Biochemist: The target is a DUF4911 domain-containing protein from a Deltaproteobacteria bacterium.

Its sequence is: MTNPATTASEASPPRLFVLDDDKPHDVFDVLGAIDGNGAIVRVRSPFLFEIGEELSIRIEQDGVSSDAIARVRAHIGPNDSRITELEISERTEPRAIEG

The starting minibinder is: SKKEVDAMLEYAIAKVKRLQKQLKDLEKIVKASKNKNKAKHLRKIKKMQRYANKLAIELKEAKKNDDAKEDDLDLTLRYLNEIESRIKSIAADQ

A model of the two together, with the target as the first chain:
Amino acid sequence: MTNPATTASEASPPRLFVLDDDKPHDVFDVLGAIDGNGAIVRVRSPFLFEIGEELSIRIEQDGVSSDAIARVRAHIGPNDSRITELEISERTEPRAIEG
Amino acid sequence: SKKEVDAMLEYAIAKVKRLQKQLKDLEKIVKASKNKNKAKHLRKIKKMQRYANKLAIELKEAKKNDDAKEDDLDLTLRYLNEIESRIKSIAADQ
Repeated sequence: MTNPATTASEASPPRLFVLDDDKPHDVFDVLGAIDGNGAIVRVRSPFLFEIGEELSIRIEQDGVSSDAIARVRAHIGPNDSRITELEISERTEPRAIEG
Repeated sequence: SKKEVDAMLEYAIAKVKRLQKQLKDLEKIVKASKNKNKAKHLRKIKKMQRYANKLAIELKEAKKNDDAKEDDLDLTLRYLNEIESRIKSIAADQ
């Protein structure tokens, strides 16, 4: 029943930061994984951003980070769920996260 | 617990009120400045004011309806911390 030594490590959950003059702000909880082909990401948001608003973001996952533009595409479900879909574009080359 | 959520809600209400005042004061400073980043800073301030005002309304409604949720308050406080950081950054550029 147990394969603890063979259990694949779960990938680090993705982190998505809003950038202001390159200062990262952790204001989202990412609900969907961001991958190299992830043009759409679902997040829990502090409130409903305006549809079409563009945010400068940093995406961190699996020890690497990249910067991108996130456009608020849609709000999903009832408004009090605060689930928002972000369309990701202009993603930079991944680079190692420095502590 | 409801007591902890209520305390968190009151803290968030107090924080958004303080930030609203700070944004108003900062707007006056930036409008009077000759900083080349004046227009950029004013756009950031007005955007932060809009979202702070929206959050103030939502927090007031949550208190009135007694329906605040801890997870929502956590995200709200993280965004209020972002506003605070942006205020400090703009002020330092004056």

Structural biologist: The structures and the scores for binding all come from computation, not measurement.

Biochemist: The first mutant changes the binder's leucine 55 to glycine and lysine 69 to arginine. How does it fare?

Structural biologist: It ranks worse than the start. Leu55, on helix 2, rests against target Phe47, while Lys69 sits in a loop with no steady partner. The mutant cannot be placed reliably, but glycine plausibly uncovers that ring and loosens the helix.

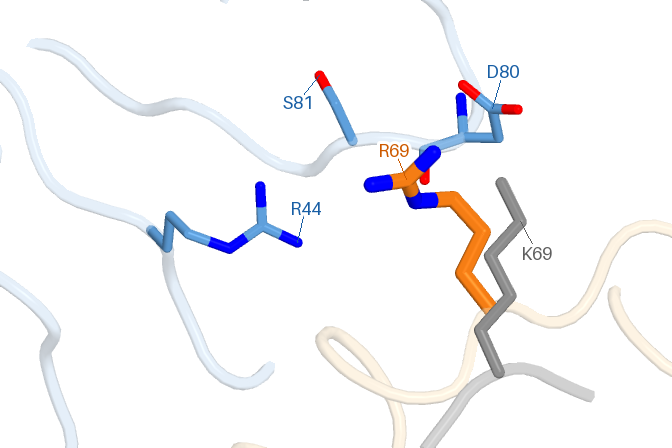
Lysine 69 to arginine near target Arg44, Asp80 and Ser81, with the old side chain gray, the new one orange and the target's residues blue. These views use one predicted model apiece and draw its polar contacts as dashes; only those that persist from model to model count as bonds in the text.

Biochemist: What about arginine 50, leucine 55 and arginine 86, each to glutamate?

Structural biologist: Predicted binding is reduced. In the start, Arg50 on helix 2 forms a salt bridge with target Glu50, and Arg86 on helix 3 with target Asp20. The new arrangement is uncertain, but I suspect that acids facing acids repel, and that a charge is poor cover for target Phe47.

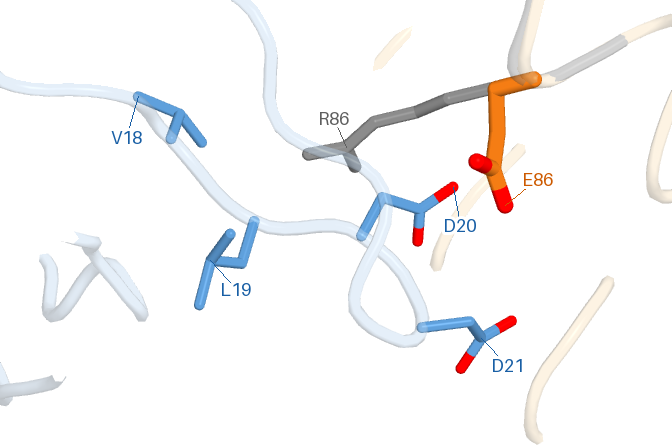
Arginine 86 to glutamate, overlaid on the earlier pose, near target Asp20 and Asp21.

Biochemist: And leucine 55 to arginine, aspartate 72 to glutamate and serine 85 to tyrosine?

Structural biologist: That ranks far worse. On helix 3, Asp72 pairs with target Arg44 and lies against target Arg82, while Ser85 only grazes target Lys23 and His25. Losing the leucine may again matter, though without a dependable structure I cannot apportion the blame.

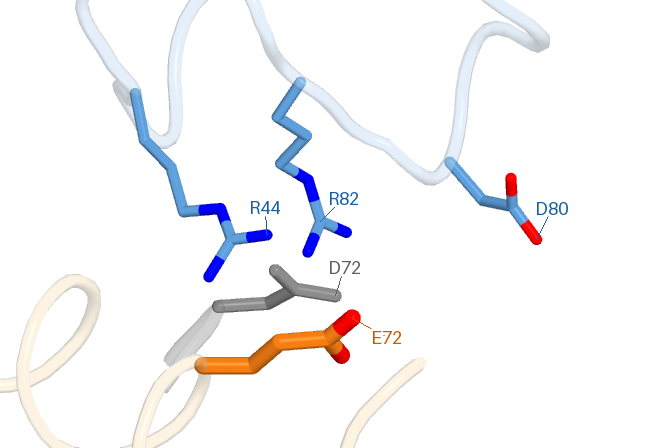
Aspartate 72 to glutamate, with target Arg44, Asp80 and Arg82.

Biochemist: Suppose we take tyrosine 51 to phenylalanine, leucine 55 to phenylalanine and glutamate 58 to isoleucine, all on helix 2.

Structural biologist: The mutant is far inferior by the score. Tyr51 nestles against target Phe47 and Phe49 and hydrogen-bonds to target Glu53, and Glu58 pairs with target Arg82. The replacements remove the hydroxyl and the charge, and add bulk at 55. Any of these could hurt, and the new contacts are unresolved.

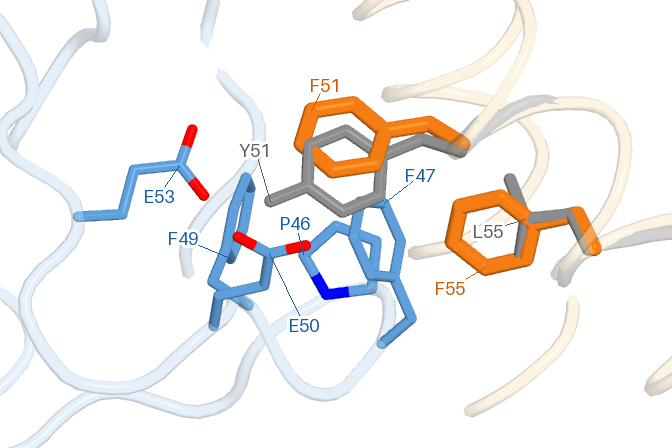
Tyrosine 51 and leucine 55 to phenylalanine, overlaid on the earlier pose, near target Phe47, Phe49 and Glu53.

Biochemist: On helix 3, what comes of arginine 78 to isoleucine with glutamate 82 to glutamine?

Structural biologist: Predicted binding is greatly reduced. Arg78 makes salt bridges with target Asp26 and Asp29, and Glu82 leans on target His25 and Val27. No clear binding mode emerges, but isoleucine cannot pair with those acids, which seems a likely cost.

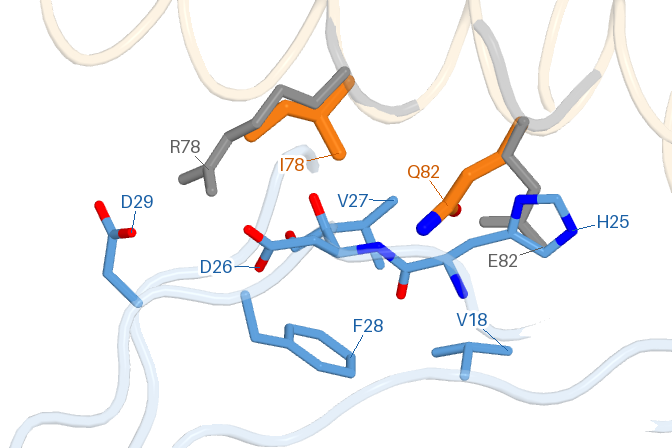
Arginine 78 to isoleucine and glutamate 82 to glutamine, overlaid on the earlier pose, near target His25, Asp26 and Asp29.

Biochemist: How about tyrosine 51 to phenylalanine with arginine 86 to methionine?

Structural biologist: It ranks worse. Both replacements keep much of the original bulk but drop a polar group: the hydroxyl that reaches target Glu53 and the charge that meets target Asp20. Shape alone may not suffice, although the mutant's placement is too doubtful to confirm that.

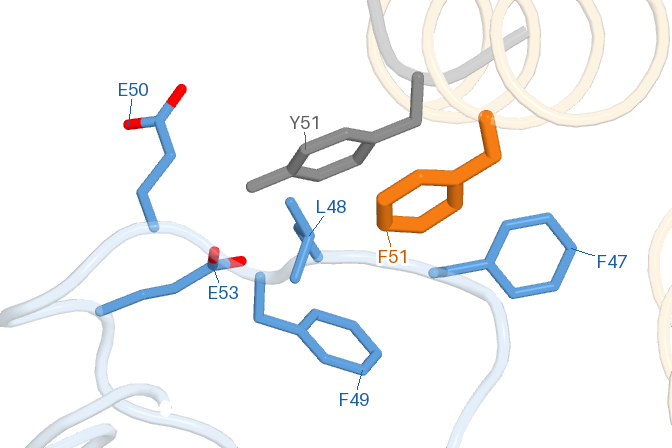
Tyrosine 51 to phenylalanine, with target Phe47, Phe49 and Glu53.

Biochemist: What if lysine 44, aspartate 72 and arginine 86 all go to tyrosine?

Structural biologist: That is inferior to the start by the score. The binder's Lys44, on helix 2, pairs with target Asp20 and Asp21, Asp72 with target Arg44, and Arg86 with target Asp20. Neutral rings cannot keep those salt bridges, which may explain the drop. Where the rings settle is unclear.

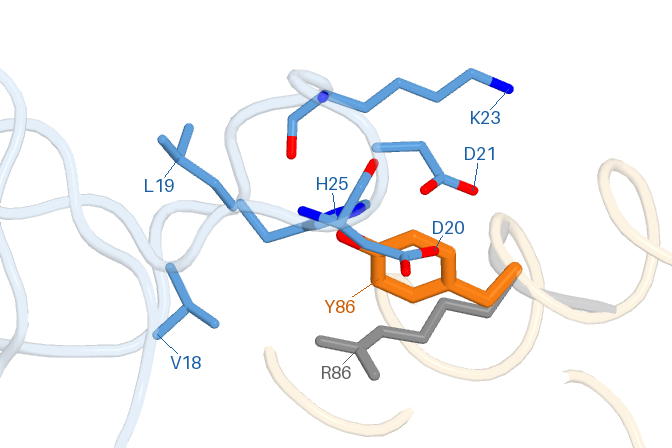
Arginine 86 to tyrosine, overlaid on the earlier pose, near target Asp20, Asp21 and His25.

Biochemist: And lysine 40 to asparagine, aspartate 71 to proline and leucine 75 to valine?

Structural biologist: Predicted binding is essentially unchanged, so the start remains the current lead. Lys40 on helix 2 pairs with target Asp21. On helix 3, Asp71 skims target Arg44, and Leu75 sits among target Phe28, Arg44, Ser45 and Pro46. None of the new residues holds a steady contact, so the contacts don't explain the tie. The binder also docks differently, so I would not call Leu75 dispensable.

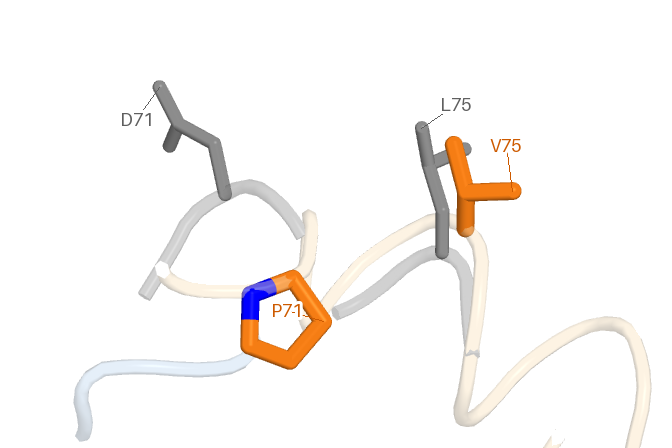
Leucine 75 to valine and aspartate 71 to proline, with the old binder overlaid on the new pose and no target residue near enough to draw.

Biochemist: What do tyrosine 51 to arginine and glutamate 82 to phenylalanine do?

Structural biologist: This mutant ranks far better and becomes the current lead. Arg51 still lies against target Phe47 and Phe49 and now forms a salt bridge with target Glu53. Phe82 contacts target Asp20 and His25. Elsewhere, Arg50 loses its bridge to target Glu50, and Lys54 its hydrogen bond to the backbone of target Leu48. The new ion pair may help, as may removing an acid beside an acidic surface, but the effects cannot be separated.

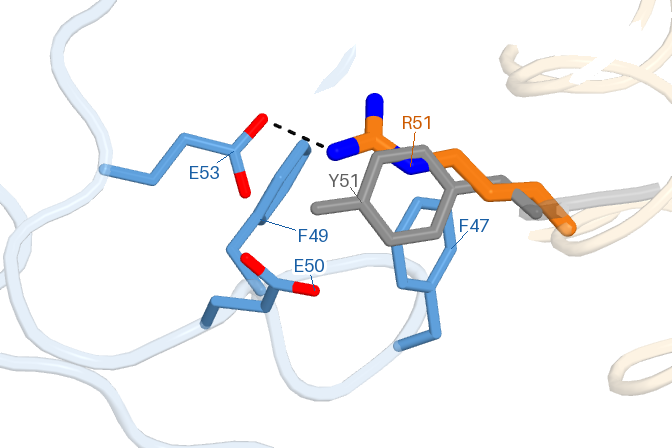
Tyrosine 51 to arginine, with target Phe47, Phe49 and Glu53.

Biochemist: With both carried forward, what about aspartate 71 to isoleucine and arginine 86 to tryptophan?

Structural biologist: By the score, it is far inferior to the current lead. Ile71 gives up a marginal touch on target Arg44. Trp86 hydrogen-bonds to target Asp20, where arginine offers both packing and a salt bridge. I infer that a neutral donor is a poor substitute for the charge.

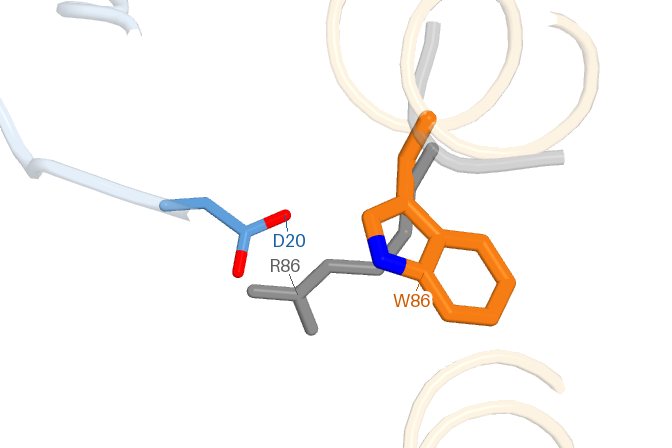
Arginine 86 to tryptophan, with target Asp20.

Biochemist: Take lysine 54 to valine, aspartate 71 to asparagine and leucine 75 to phenylalanine.

Structural biologist: Predicted binding is sharply reduced. Position 54, on helix 2, trades a faint contact with target Leu48 for packing against target Phe47, and Asn71 has no steady partner. Phe75 keeps most of leucine's neighbours but loses target Ser45, while Phe82 gains target Val18. These shifts hardly explain so large a fall, though the ring may fit less well at 75.

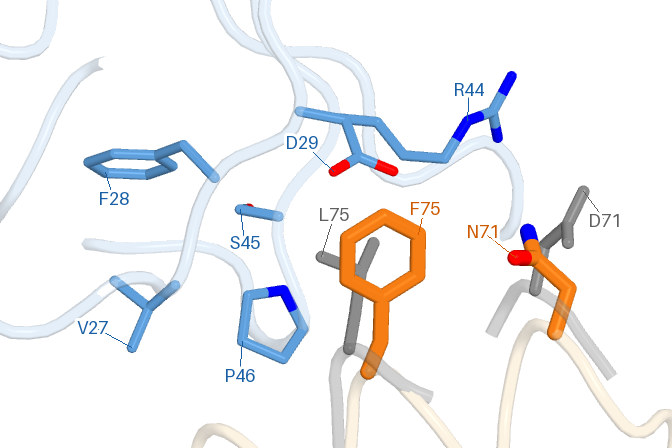
Leucine 75 to phenylalanine and aspartate 71 to asparagine, with target Phe28, Arg44, Ser45 and Pro46.

Biochemist: How does arginine 78 to valine with phenylalanine 82 to asparagine compare?

Structural biologist: It ranks far worse. In the current lead, Arg78 engages the backbone of target Asp26 as well as the charges of target Asp26 and Asp29, and Phe82 covers target Asp20 and His25. Shorter side chains probably give up much of this, but the modelled complex is unreliable.

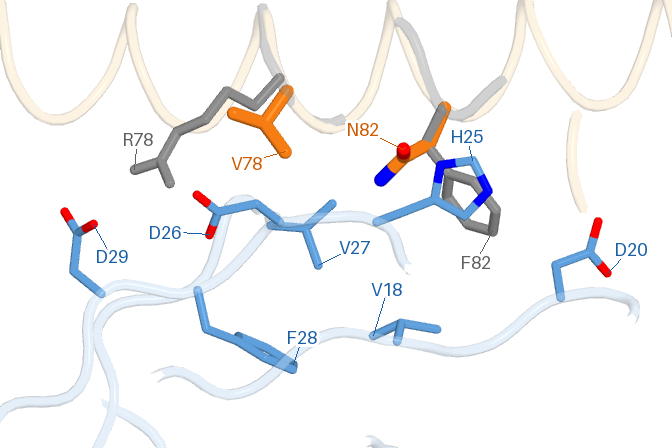
Arginine 78 to valine and phenylalanine 82 to asparagine, overlaid on the earlier pose, near target Asp20, His25, Asp26 and Asp29.

Biochemist: And aspartate 71 to tryptophan, arginine 78 to histidine and tyrosine 79 to leucine?

Structural biologist: That is far inferior by the score. Tyr79, on helix 3, lies across target Val27, Pro46 and Phe47, a patch leucine may fill less well. Histidine is short and mostly neutral, an unlikely stand-in for Arg78. With no trustworthy placement, both explanations are tentative.

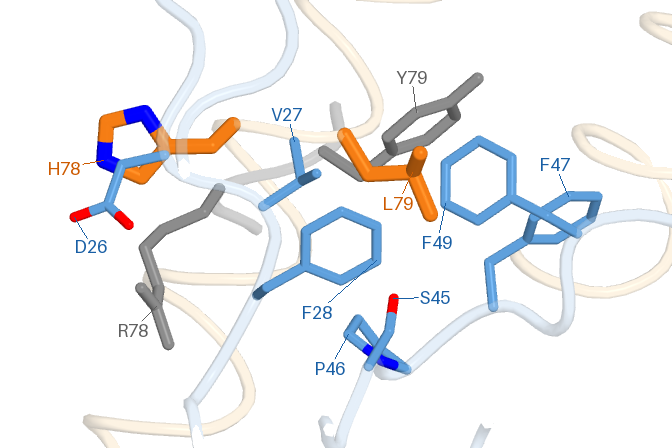
Tyrosine 79 to leucine and arginine 78 to histidine, with target Asp26, Val27, Pro46 and Phe47.

Biochemist: What happens with leucine 55 to glutamine, leucine 75 to methionine and arginine 78 to tyrosine?

Structural biologist: Predicted binding is greatly reduced. The replacements reach Leu55's contact with target Phe47, Leu75's seat around target Phe28 and Pro46, and Arg78's hold on the target's aspartates. The new geometry is undetermined, and disturbing any of these could be costly.

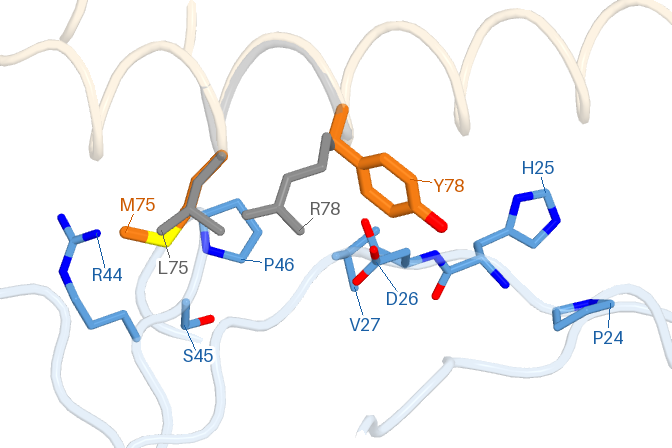
Arginine 78 to tyrosine and leucine 75 to methionine, overlaid on the earlier pose, near target Asp26, Arg44 and Pro46.

Biochemist: What about lysine 44 to valine, phenylalanine 82 to leucine and serine 85 to lysine?

Structural biologist: Predicted binding is improved, and all three pass into the current lead. Val44 gives up the salt bridges to target Asp20 and Asp21. Leu82 keeps the ring's partners, target Asp20 and His25, and Lys85 rests on that histidine, which serine hardly reaches. The binder's Arg86 now packs against target Asp21, and its Ser89 hydrogen-bonds to the same residue, so helix 3 may compensate for what helix 2 releases.

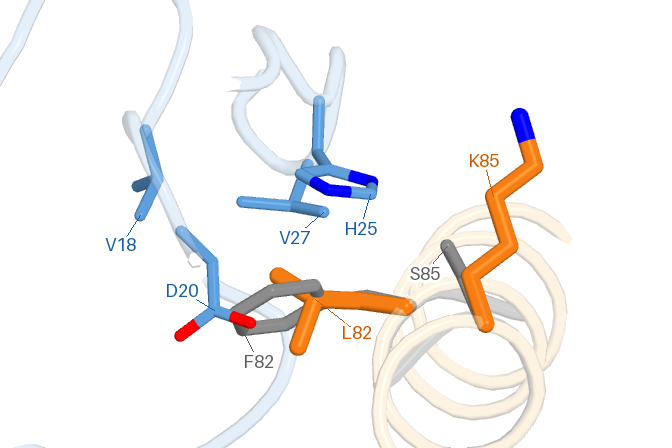
Phenylalanine 82 to leucine and serine 85 to lysine, with target Val18, Asp20, His25 and Val27.

Biochemist: From there, how do arginine 78 to lysine and leucine 82 to glutamine fare?

Structural biologist: The mutant ranks far worse. Arg78 holds target Asp26 and Asp29 and lies along target Val27. Lysine keeps the charge but lacks arginine's flat, branched hydrogen-bonding group, while glutamine makes position 82 polar beside target Asp20 and His25. Either could be responsible, and the docking is too uncertain to tell.

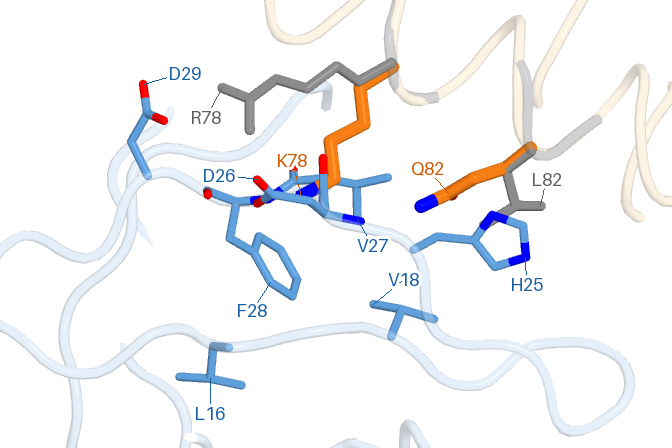
Arginine 78 to lysine and leucine 82 to glutamine, overlaid on the earlier pose, near target His25, Asp26 and Asp29.

Biochemist: And arginine 51 to tyrosine, glutamate 58 to leucine and tyrosine 79 to phenylalanine?

Structural biologist: It is superior by the score and becomes the current lead. Tyr51 exchanges the salt bridge to target Glu53 for a hydrogen bond and contacts target Phe49 as well as Phe47. Leu58 drops the pairing with target Arg82 to rest on target Phe47. Phe79 keeps tyrosine's partners and adds target Phe49. Nearby, the binder's Lys54 pairs with target Glu50, and its Leu55 reaches target Pro46. Fuller burial of the hydrophobic patch is a plausible reason, though no replacement is isolated.

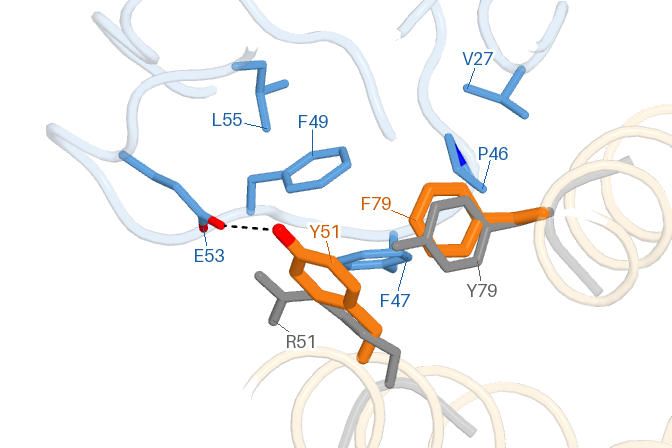
Tyrosine 79 to phenylalanine and arginine 51 to tyrosine, with target Pro46, Phe47, Phe49 and Glu53.

Biochemist: Which design ranks best overall?

Structural biologist: That one, which ranks far better than the start and has a confidently predicted interface. It carries lysine 44 to valine, glutamate 58 to leucine, tyrosine 79 to phenylalanine, glutamate 82 to leucine and serine 85 to lysine, with tyrosine back at 51.

Its sequence is: SKKEVDAMLEYAIAKVKRLQKQLKDLEKIVKASKNKNKAKHLRVIKKMQRYANKLAILLKEAKKNDDAKEDDLDLTLRFLNLIEKRIKSIAADQ

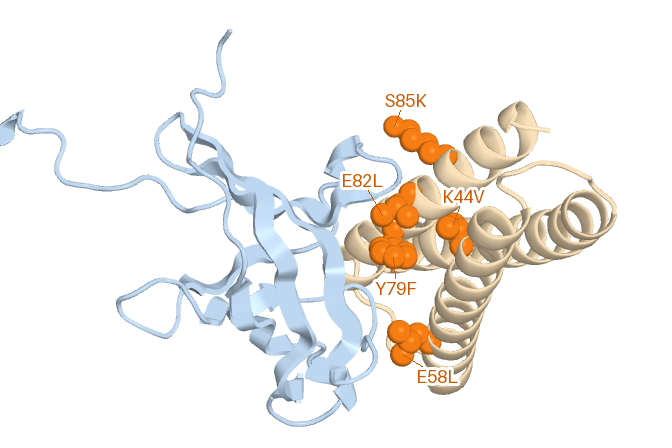
The whole final complex, with the target pale blue, the binder pale orange and side chains that differ from the start as orange spheres.

Biochemist: So what does this target want from a binder?

Structural biologist: The predictions favor a hydrophobic centre with complementary charges around it. The binder's Tyr51, Leu55, Leu58 and Phe79 surround target Phe47, and Leu75 fits beside target Phe28 and Pro46. Position 51 appears to suit tyrosine or arginine, both of which pack while offering a polar group to target Glu53. At 82, the better designs put leucine or phenylalanine against target His25.

Around that centre, they favor Arg78 facing target Asp26 and Asp29, Arg86 facing target Asp20, and Asp72 facing target Arg44. Not every salt bridge is needed, since those from binder positions 44, 50 and 58 disappear in mutants that rank better. Avoid replacing Leu55, Arg78 or Arg86, since every mutant that does so ranks lower, and avoid setting acids opposite the target's acids. Because the replacements always come in combination, each of these preferences is an inference about predicted binding.